# Designing a minibinder for 5-hydroxyisourate hydrolase

An arginine stands out on the strands of our target, 5-hydroxyisourate hydrolase from Aeromonas, and two acidic side chains of a 93-residue helical binder pair with it. Every structure and binding verdict here comes from computation rather than measurement.

Target sequence: MTVLTTATLLLAAGVANAADKTDASLLATDPYQLSSHVLDTSMGKGASSVEVKLFKAADDKSETWTLVDTQKTDSNGRIKTFLPREKGNAADKLGKYKLTFATGAYYQAQKKETFYPNVSVEFSISDNTHYHVPITLTQYGYSTYRGN

Starting binder: NDDDDEEDENFYKLFRFFRDQMRKMRDEFKDLKKADKALKAFVPEFMKELKKHLSKSKRDELMMVSYHYMRMEYGDKIGDLFMKFMLENYKKN

Modelled complex:
């Protein structure tokens, strides 16, 4: 039987892989679904105390954003605690999101100019896996990519 | 927290080392054949240091950061060439 073959392989390995993770399993092992990181590449270190706002759109076509959370990056430039997982609400986490990074204030605190009063990154969450959405940053450039 | 902080310090030290080495190679990046030779020589040692000092998760993150840094600073062709060598050495190590 195909199901028995799959279960036998997983039992033989003795370790769950990504294909076996469920909402309940993820609550125990990965309590937050979204993380971010701001790397100041000119200084070669994390951009600490950067305010980051997380917004969720009403639907995929909406231009209306609802603020979900506001946090600051830690001393290593990271936020690890966006979108806490909740039992039975995984479907409510799906959709279109936007992170807005207060890059202007970051440089202003250092008495530096920047081209970017803020940086916004729009992305979609389409499953129950972990999403990592970082930026790299200089006064006059940025990049973003989906991490793991 | 102390383990995470130490690994992040290694992460940033390795990024700064990488960035400074790439800056020293700036003239080689004006010619794709010279860039190929220089990056082919550099990347295996860089990948060894990443494996030695970083977890897989942070190593993968630094690879992506380094890739985007190279594309931003030296153009798409140089950045893509760098990433080709990184991926080749990722599997070997």
């Amino acid at each position: 039987m195909t199901v028995l073959t799959t279960a036998t392989l997983l039992l033989a390995a003795g370790v769950a892989n990504a294909a076996d993770k469920t909402d309940a399993s993820l609550l125990a092992t990965d309590p937050y679904q979204l993380s971010s990181h701001v790397l100041d590449t000119s200084m070669g270190k994390g951009a600490s105390s950067v305010e980051v706002k997380l917004f969720k759109a009403a639907d995929d076509k909406s231009e209306t954003w609802t603020l979900v959370d506001t946090q600051k990056t830690d001393s290593n430039g990271r936020i690890k605690t966006f979108l806490p997982r909740e039992k039975g609400n995984a479907a409510d986490k799906l959709g279109k999101y936007k992170l807005t990074f207060a890059t202007g204030a970051y440089y202003q605190a250092q008495k530096k100019e920047t081209f970017y009063p803020n940086v916004s990154v729009e992305f979609s969450i389409s499953d129950n896996t972990h999403y990592h959405v970082p930026i790299t940053l200089t006064q006059y450039g940025y990049s973003t990519y989906r991490g793991n | 927290n102390d383990d995470d902080d130490e690994e992040d310090e290694n992460f940033y030290k390795l990024f700064r080392f990488f960035r400074d080495q790439m800056r020293k190679m700036r003239d080689e990046f004006k010619d794709l054949k010279k860039a190929d030779k220089a990056l082919k020589a550099f990347v295996p040692e860089f990948m060894k240091e990443l494996k030695k000092h970083l977890s897989k998760s942070k190593r993968d993150e630094l690879m992506m950061v380094s890739y985007h840094y190279m594309r931003m600073e030296y153009g798409d062709k140089i950045g893509d060439l760098f990433m080709k060598f990184m991926l080749e050495n990722y599997k070997k190590n």

That arginine is the target's Arg78, met by Asp8 on binder helix 1 and Glu61 on helix 3. Each candidate is compared with the working design, the best so far. Substituted residues are always the binder's, and the partners they touch are the target's.

## Glu61 to Tyr, Val65 to Thr, Met72 to Gly

Problem: On helix 3, Glu61 bonds to His37 and Arg78, Val65 rests against Leu39, Thr136 and Tyr145, and Met72 grazes Thr136 and Tyr142. What does replacing all three do?

Solution: Predicted affinity falls, and no reliable pose emerges. Losing the salt bridge may contribute, but the substitutions cannot be separated.

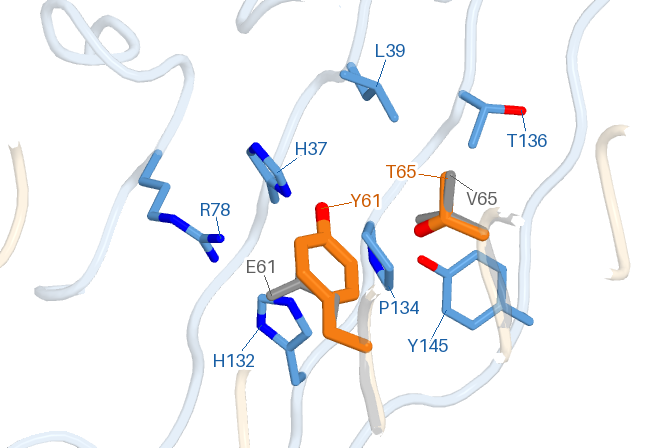
Glu61 to Tyr and Val65 to Thr near His37, Leu39 and Arg78, with old side chains gray, new ones orange and target residues blue. The close-ups each come from a single predicted structure, whose polar contacts are dashed; some don't hold up in repeat predictions, and the text doesn't count them.

## Phe15 to Gln, Val65 to Tyr

Problem: Phe15, on helix 1, lies against Thr41 and Gly44, and Val65 against Leu39, Thr136 and Tyr145. Can polar groups serve here?

Solution: This candidate is a poorer predicted binder, with uncertain placement. Glutamine gives up a flat nonpolar face, and tyrosine may crowd valine's space.

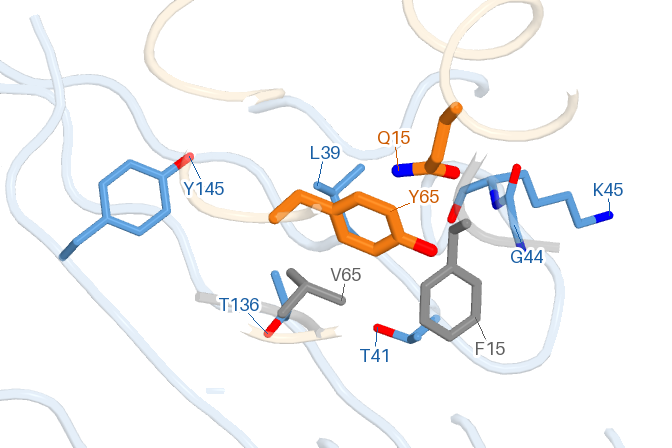
Phe15 to Gln and Val65 to Tyr beside Leu39, Thr41 and Tyr145.

## Asp4 to Ser, Tyr12 to Arg, Phe15 to Met

Problem: Along helix 1, Asp4 pairs with Lys80, Tyr12 touches His37, Leu39, Lys45, Gly46 and Asn76, and Phe15 covers Thr41 and Gly44. How do these replacements fare?

Solution: Predicted binding is weaker, without a dependable pose. Removing an acid and adding arginine near Lys45 may suit this basic surface poorly.

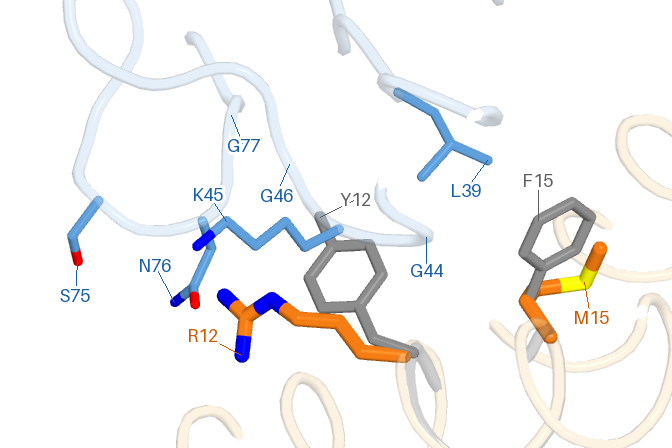
Tyr12 to Arg and Phe15 to Met near Leu39, Gly44 and Lys45.

## Asp60 to Glu, Tyr69 to Trp

Problem: On helix 3, Asp60 only brushes Asn148, and Tyr69 brushes Thr41. What does extra reach do?

Solution: Predicted affinity is essentially unchanged, so the working design stays. Glu60 reaches Leu11 and Trp69 settles against Thr41, apparently to little effect.

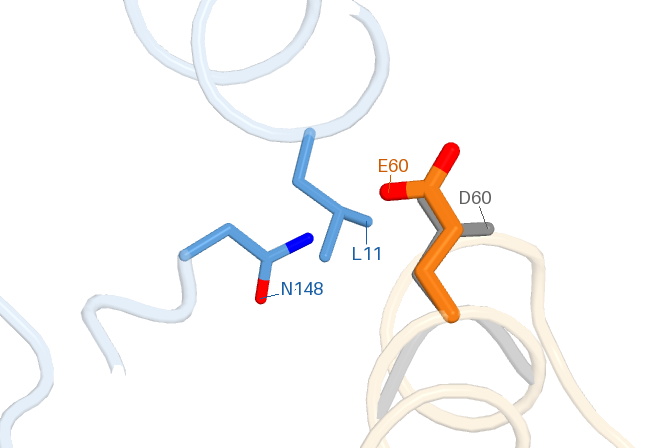
Asp60 to Glu with Leu11 and Asn148.

## Tyr12 to Asn, Lys58 to Phe, Asp60 to Arg

Problem: Tyr12 spans the surface from His37 to Asn76, Lys58 on helix 3 sits near the similarly charged Arg78, and Asp60 skims Asn148. What follows from this exchange?

Solution: Predicted affinity rises, and this becomes the working design. The binder shifts: Asn12 touches Lys45, Phe58 lies against Arg78, Arg60 grazes Leu11, and binder Phe15 gains Leu39. Replacing charge repulsion with an aromatic face plausibly helps, though no substitution is tested alone.

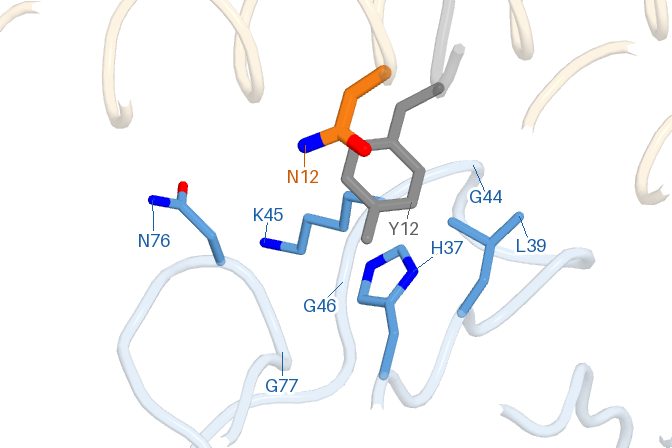
Tyr12 to Asn beside His37, Lys45 and Gly46.

## Val65 to Asp, Leu87 to Val

Problem: Val65 now touches Leu39 and Thr136, while Leu87 on helix 4 touches Ala7. How do an acid and a shorter side chain compare?

Solution: The pair brings a predicted gain and is carried forward. Asp65 keeps both contacts and hydrogen-bonds to Tyr145, while Val87 has no lasting partner. Binder Asn12 and Glu61 gain hydrogen bonds to Gly46 and Tyr145, although Asp8 loses its bond to Asn76 and Phe11 leaves Leu39. Aspartate may fit because it is compact yet accepts hydrogen bonds.

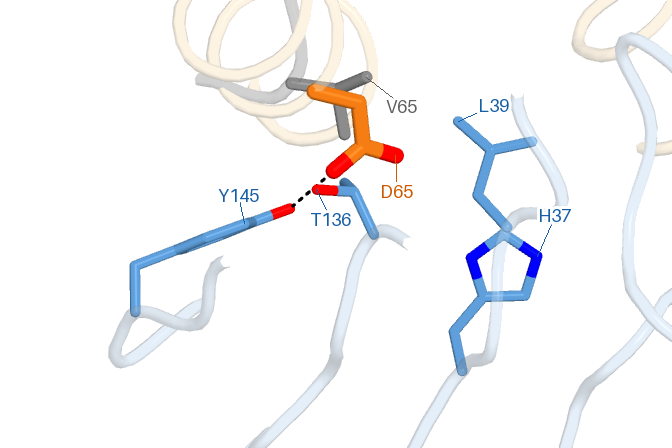
Val65 to Asp among Leu39, Thr136 and Tyr145.

## Asn12 to Trp, His68 to Tyr

Problem: Asn12 touches Lys45 and bonds to Gly46's backbone, while His68 on helix 3 rests on Ser143 and Tyr145. What happens with larger side chains?

Solution: Predicted affinity falls sharply. Trp12 spreads over Leu39, Lys45, Gly46 and Asn76, and Tyr68 keeps histidine's partners. Contacts elsewhere rearrange, with binder Phe15 losing Thr41 and Asp8 replacing Asp4 at Lys80. Tryptophan's bulk may unsettle helix 1 despite touching more.

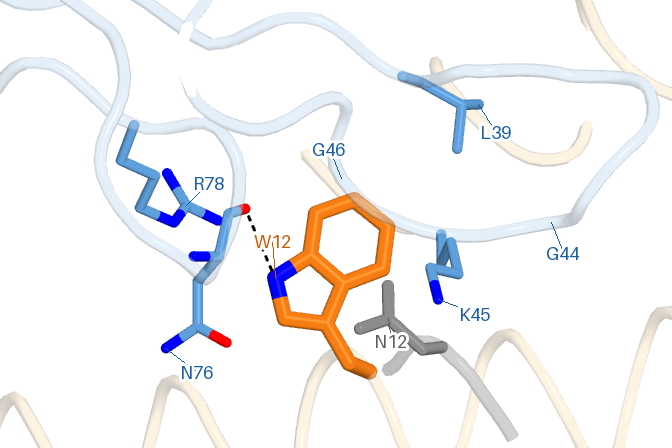
Asn12 to Trp near Leu39, Lys45 and Asn76.

## Phe18 to Met, Asp76 to Ala, Asp80 to Glu

Problem: Phe18 on helix 1, and Asp76 and Asp80 on helix 4, have no persistent target partners. Does changing them matter?

Solution: The candidate is a better predicted binder and becomes the working design. The new residues also lack partners, so contacts do not explain it. Alanine and glutamate favor helices more than aspartate does, which might steady the fold.

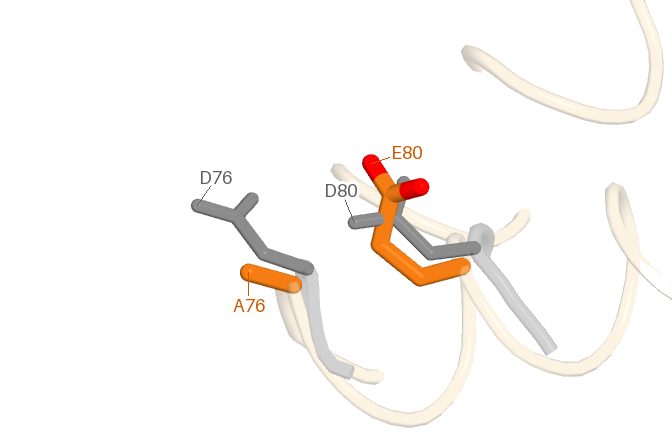
Asp76 to Ala and Asp80 to Glu, with no target residue close enough to draw.

## Asp5 to His, Glu61 to Phe

Problem: Asp5, on helix 1, hydrogen-bonds to Asn76. Glu61 now links His37, His132, Arg78 and Tyr145. Can rings take these acids' places?

Solution: The predicted loss is large, and the pose becomes unreliable. Phenylalanine cannot reproduce glutamate's side-chain bonds, a likely cause, though His5 may contribute.

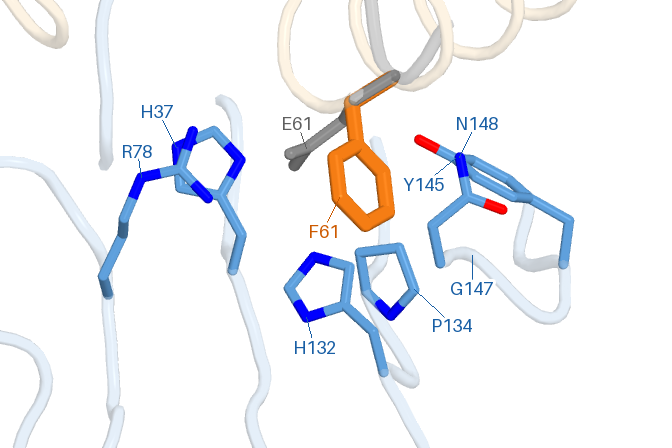
Glu61 to Phe facing His37, Arg78 and His132.

## Glu61 to Ser, Asp65 to Met

Problem: Glu61 bonds to Arg78 and both histidines, and Asp65 bonds to Tyr145 beside Leu39 and Thr136. What do neutral replacements do?

Solution: Predicted binding is much weaker, with no convincing pose. Serine is probably too short for glutamate's network, and methionine lacks aspartate's hydrogen-bonding oxygens.

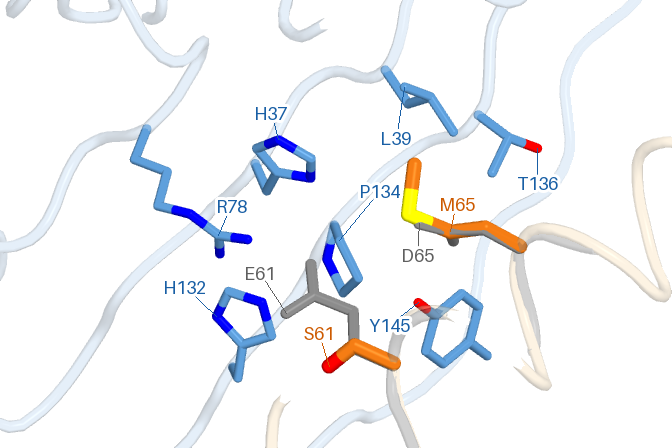
Glu61 to Ser and Asp65 to Met near His37, Arg78 and Tyr145.

## Asp3 to Ser, Arg59 to Thr, Lys91 to Leu

Problem: These residues, on helices 1, 3 and 4 respectively, make no consistent target contact. What does removing their charges do?

Solution: It is expected to reduce affinity. The replacements also lack partners, yet the binder moves, separating its Asp5 from Asn76 and its Met72 from Tyr142. The contacts do not reveal why.

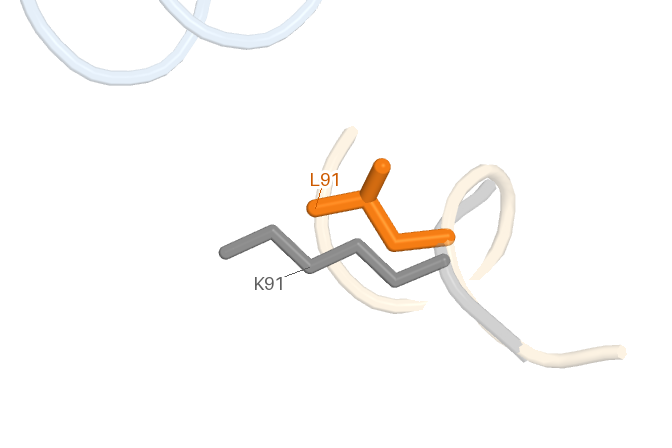
Lys91 to Leu, with no target residue near enough to show.

## Asp4 to Glu, Asp8 to Ala, Phe58 to Leu

Problem: Asp4 pairs with Lys80, Asp8 pairs with Arg78 and touches Asn76, and Phe58 leans on Arg78. How does this patch respond?

Solution: Predicted affinity drops. Glu4 preserves its salt bridge, but Ala8 touches only Asn76, Leu58 scarcely reaches Arg78, and binder Asp5 loses its hydrogen bond. A looser hold on Arg78 is the likely cost.

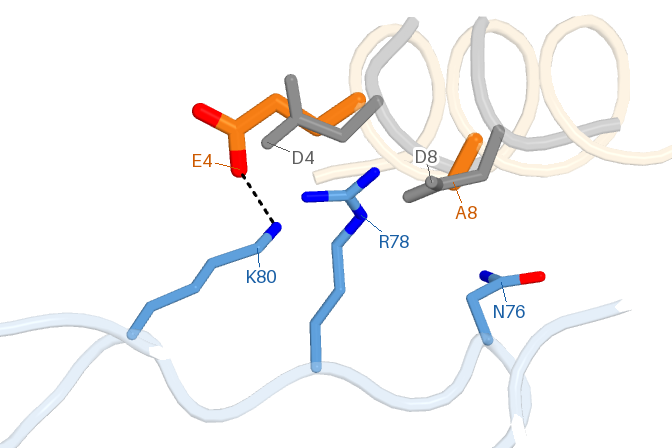
Asp4 to Glu and Asp8 to Ala beside Asn76, Arg78 and Lys80.

## Phe15 to Tyr, His68 to Thr

Problem: Phe15 nestles against Leu39, Thr41 and Gly44, and His68 against Ser143 and Tyr145. What comes of adding a hydroxyl to one and shrinking the other?

Solution: This is a far poorer predicted binder, with no settled placement. The hydroxyl may lack room, or threonine may cover too little of Tyr145.

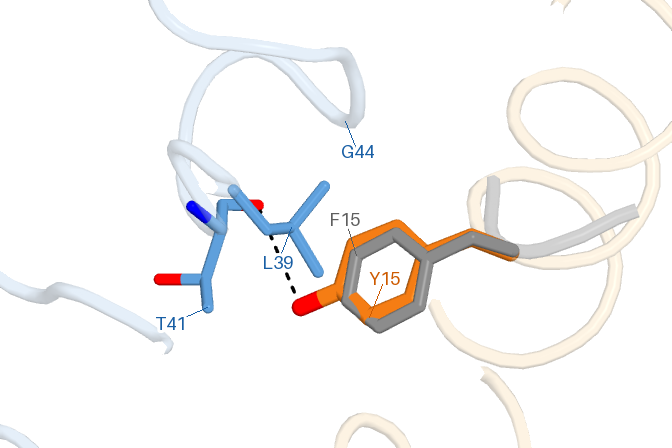
Phe15 to Tyr against Leu39, Thr41 and Gly44.

## Asn12 to Asp, Met64 to Gln

Problem: Asn12 meets Lys45 and Gly46's backbone, and Met64 on helix 3 lies on Tyr145. How do more polar residues of similar size behave?

Solution: The result is a predicted loss. Asp12 keeps both contacts, Gln64 touches Tyr145 and Leu11, and binder Tyr67 gains Val3. The contacts offer no clear explanation, though partly burying more polar groups could be costly.

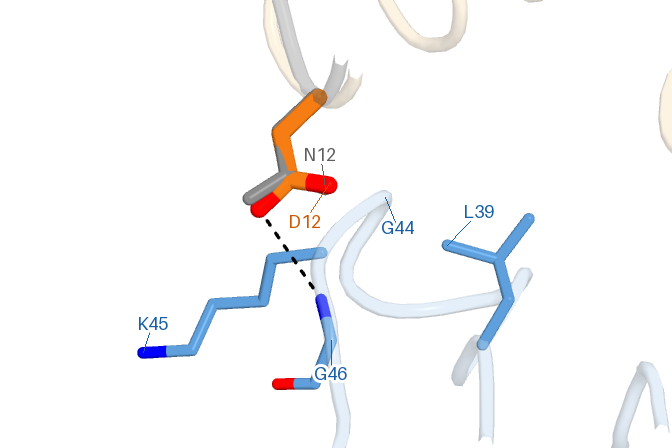
Asn12 to Asp next to Lys45 and Gly46.

## Asp5 to Thr, Arg16 to Leu, Met72 to Tyr

Problem: Asp5 bonds to Asn76, Arg16 on helix 1 bonds to Gly44's backbone, and Met72 now rests on Gly141 and Tyr142. What do these substitutions bring?

Solution: Predicted affinity falls steeply, leaving no trustworthy pose. Leucine cannot supply arginine's hydrogen bond and tyrosine may crowd Gly141, but any of the three could be responsible.

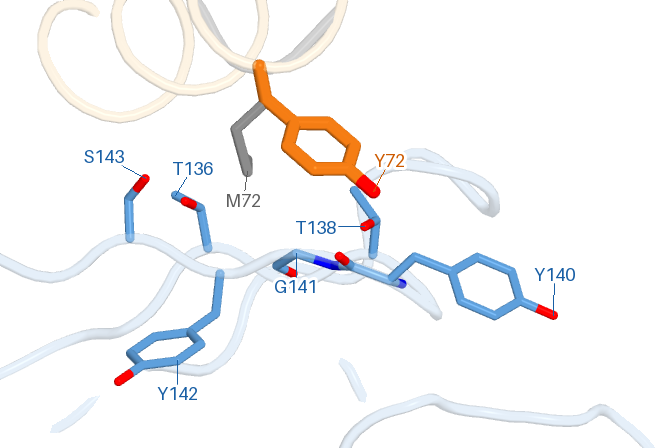
Met72 to Tyr near Gly141, Tyr142 and Ser143.

## The resulting design

The best design carries Asn12, Met18, Phe58, Arg60, Asp65, Ala76, Glu80 and Val87. Its modelled interface is confident, and its predicted binding is far stronger than the starting binder's.

Final binder: NDDDDEEDENFNKLFRFMRDQMRKMRDEFKDLKKADKALKAFVPEFMKELKKHLSKSFRRELMMDSYHYMRMEYGAKIGELFMKFMVENYKKN

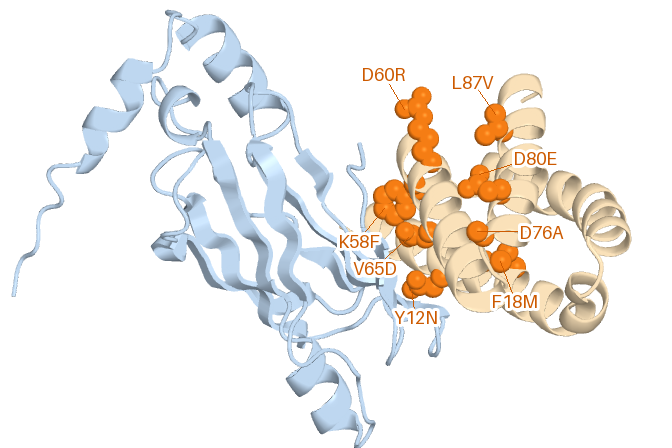
The whole final complex, with the target pale blue, the binder pale orange and changed side chains as orange spheres.

## What this target wants

Because substitutions come in groups, each preference is an inference. Around the target's Arg78, the predictions favor acids at binder positions 8 and 61 and phenylalanine at 58. Around its Tyr145, they favor the binder's compact Asp65, with Met64 and His68 alongside and Met72 reaching the target's Tyr142.

On helix 1, they favor Asp4 and Asp5 facing the target's Lys80 and Asn76, a small neutral amide at 12, phenylalanine at 15, and Arg16 and Arg19 bonding to the target's backbone.

They argue against replacing the binder's Glu61 or Phe15, placing bulk or charge at 12, and putting long side chains at 65. Extra contacts alone do not ensure a predicted gain, and even positions away from the interface deserve checking.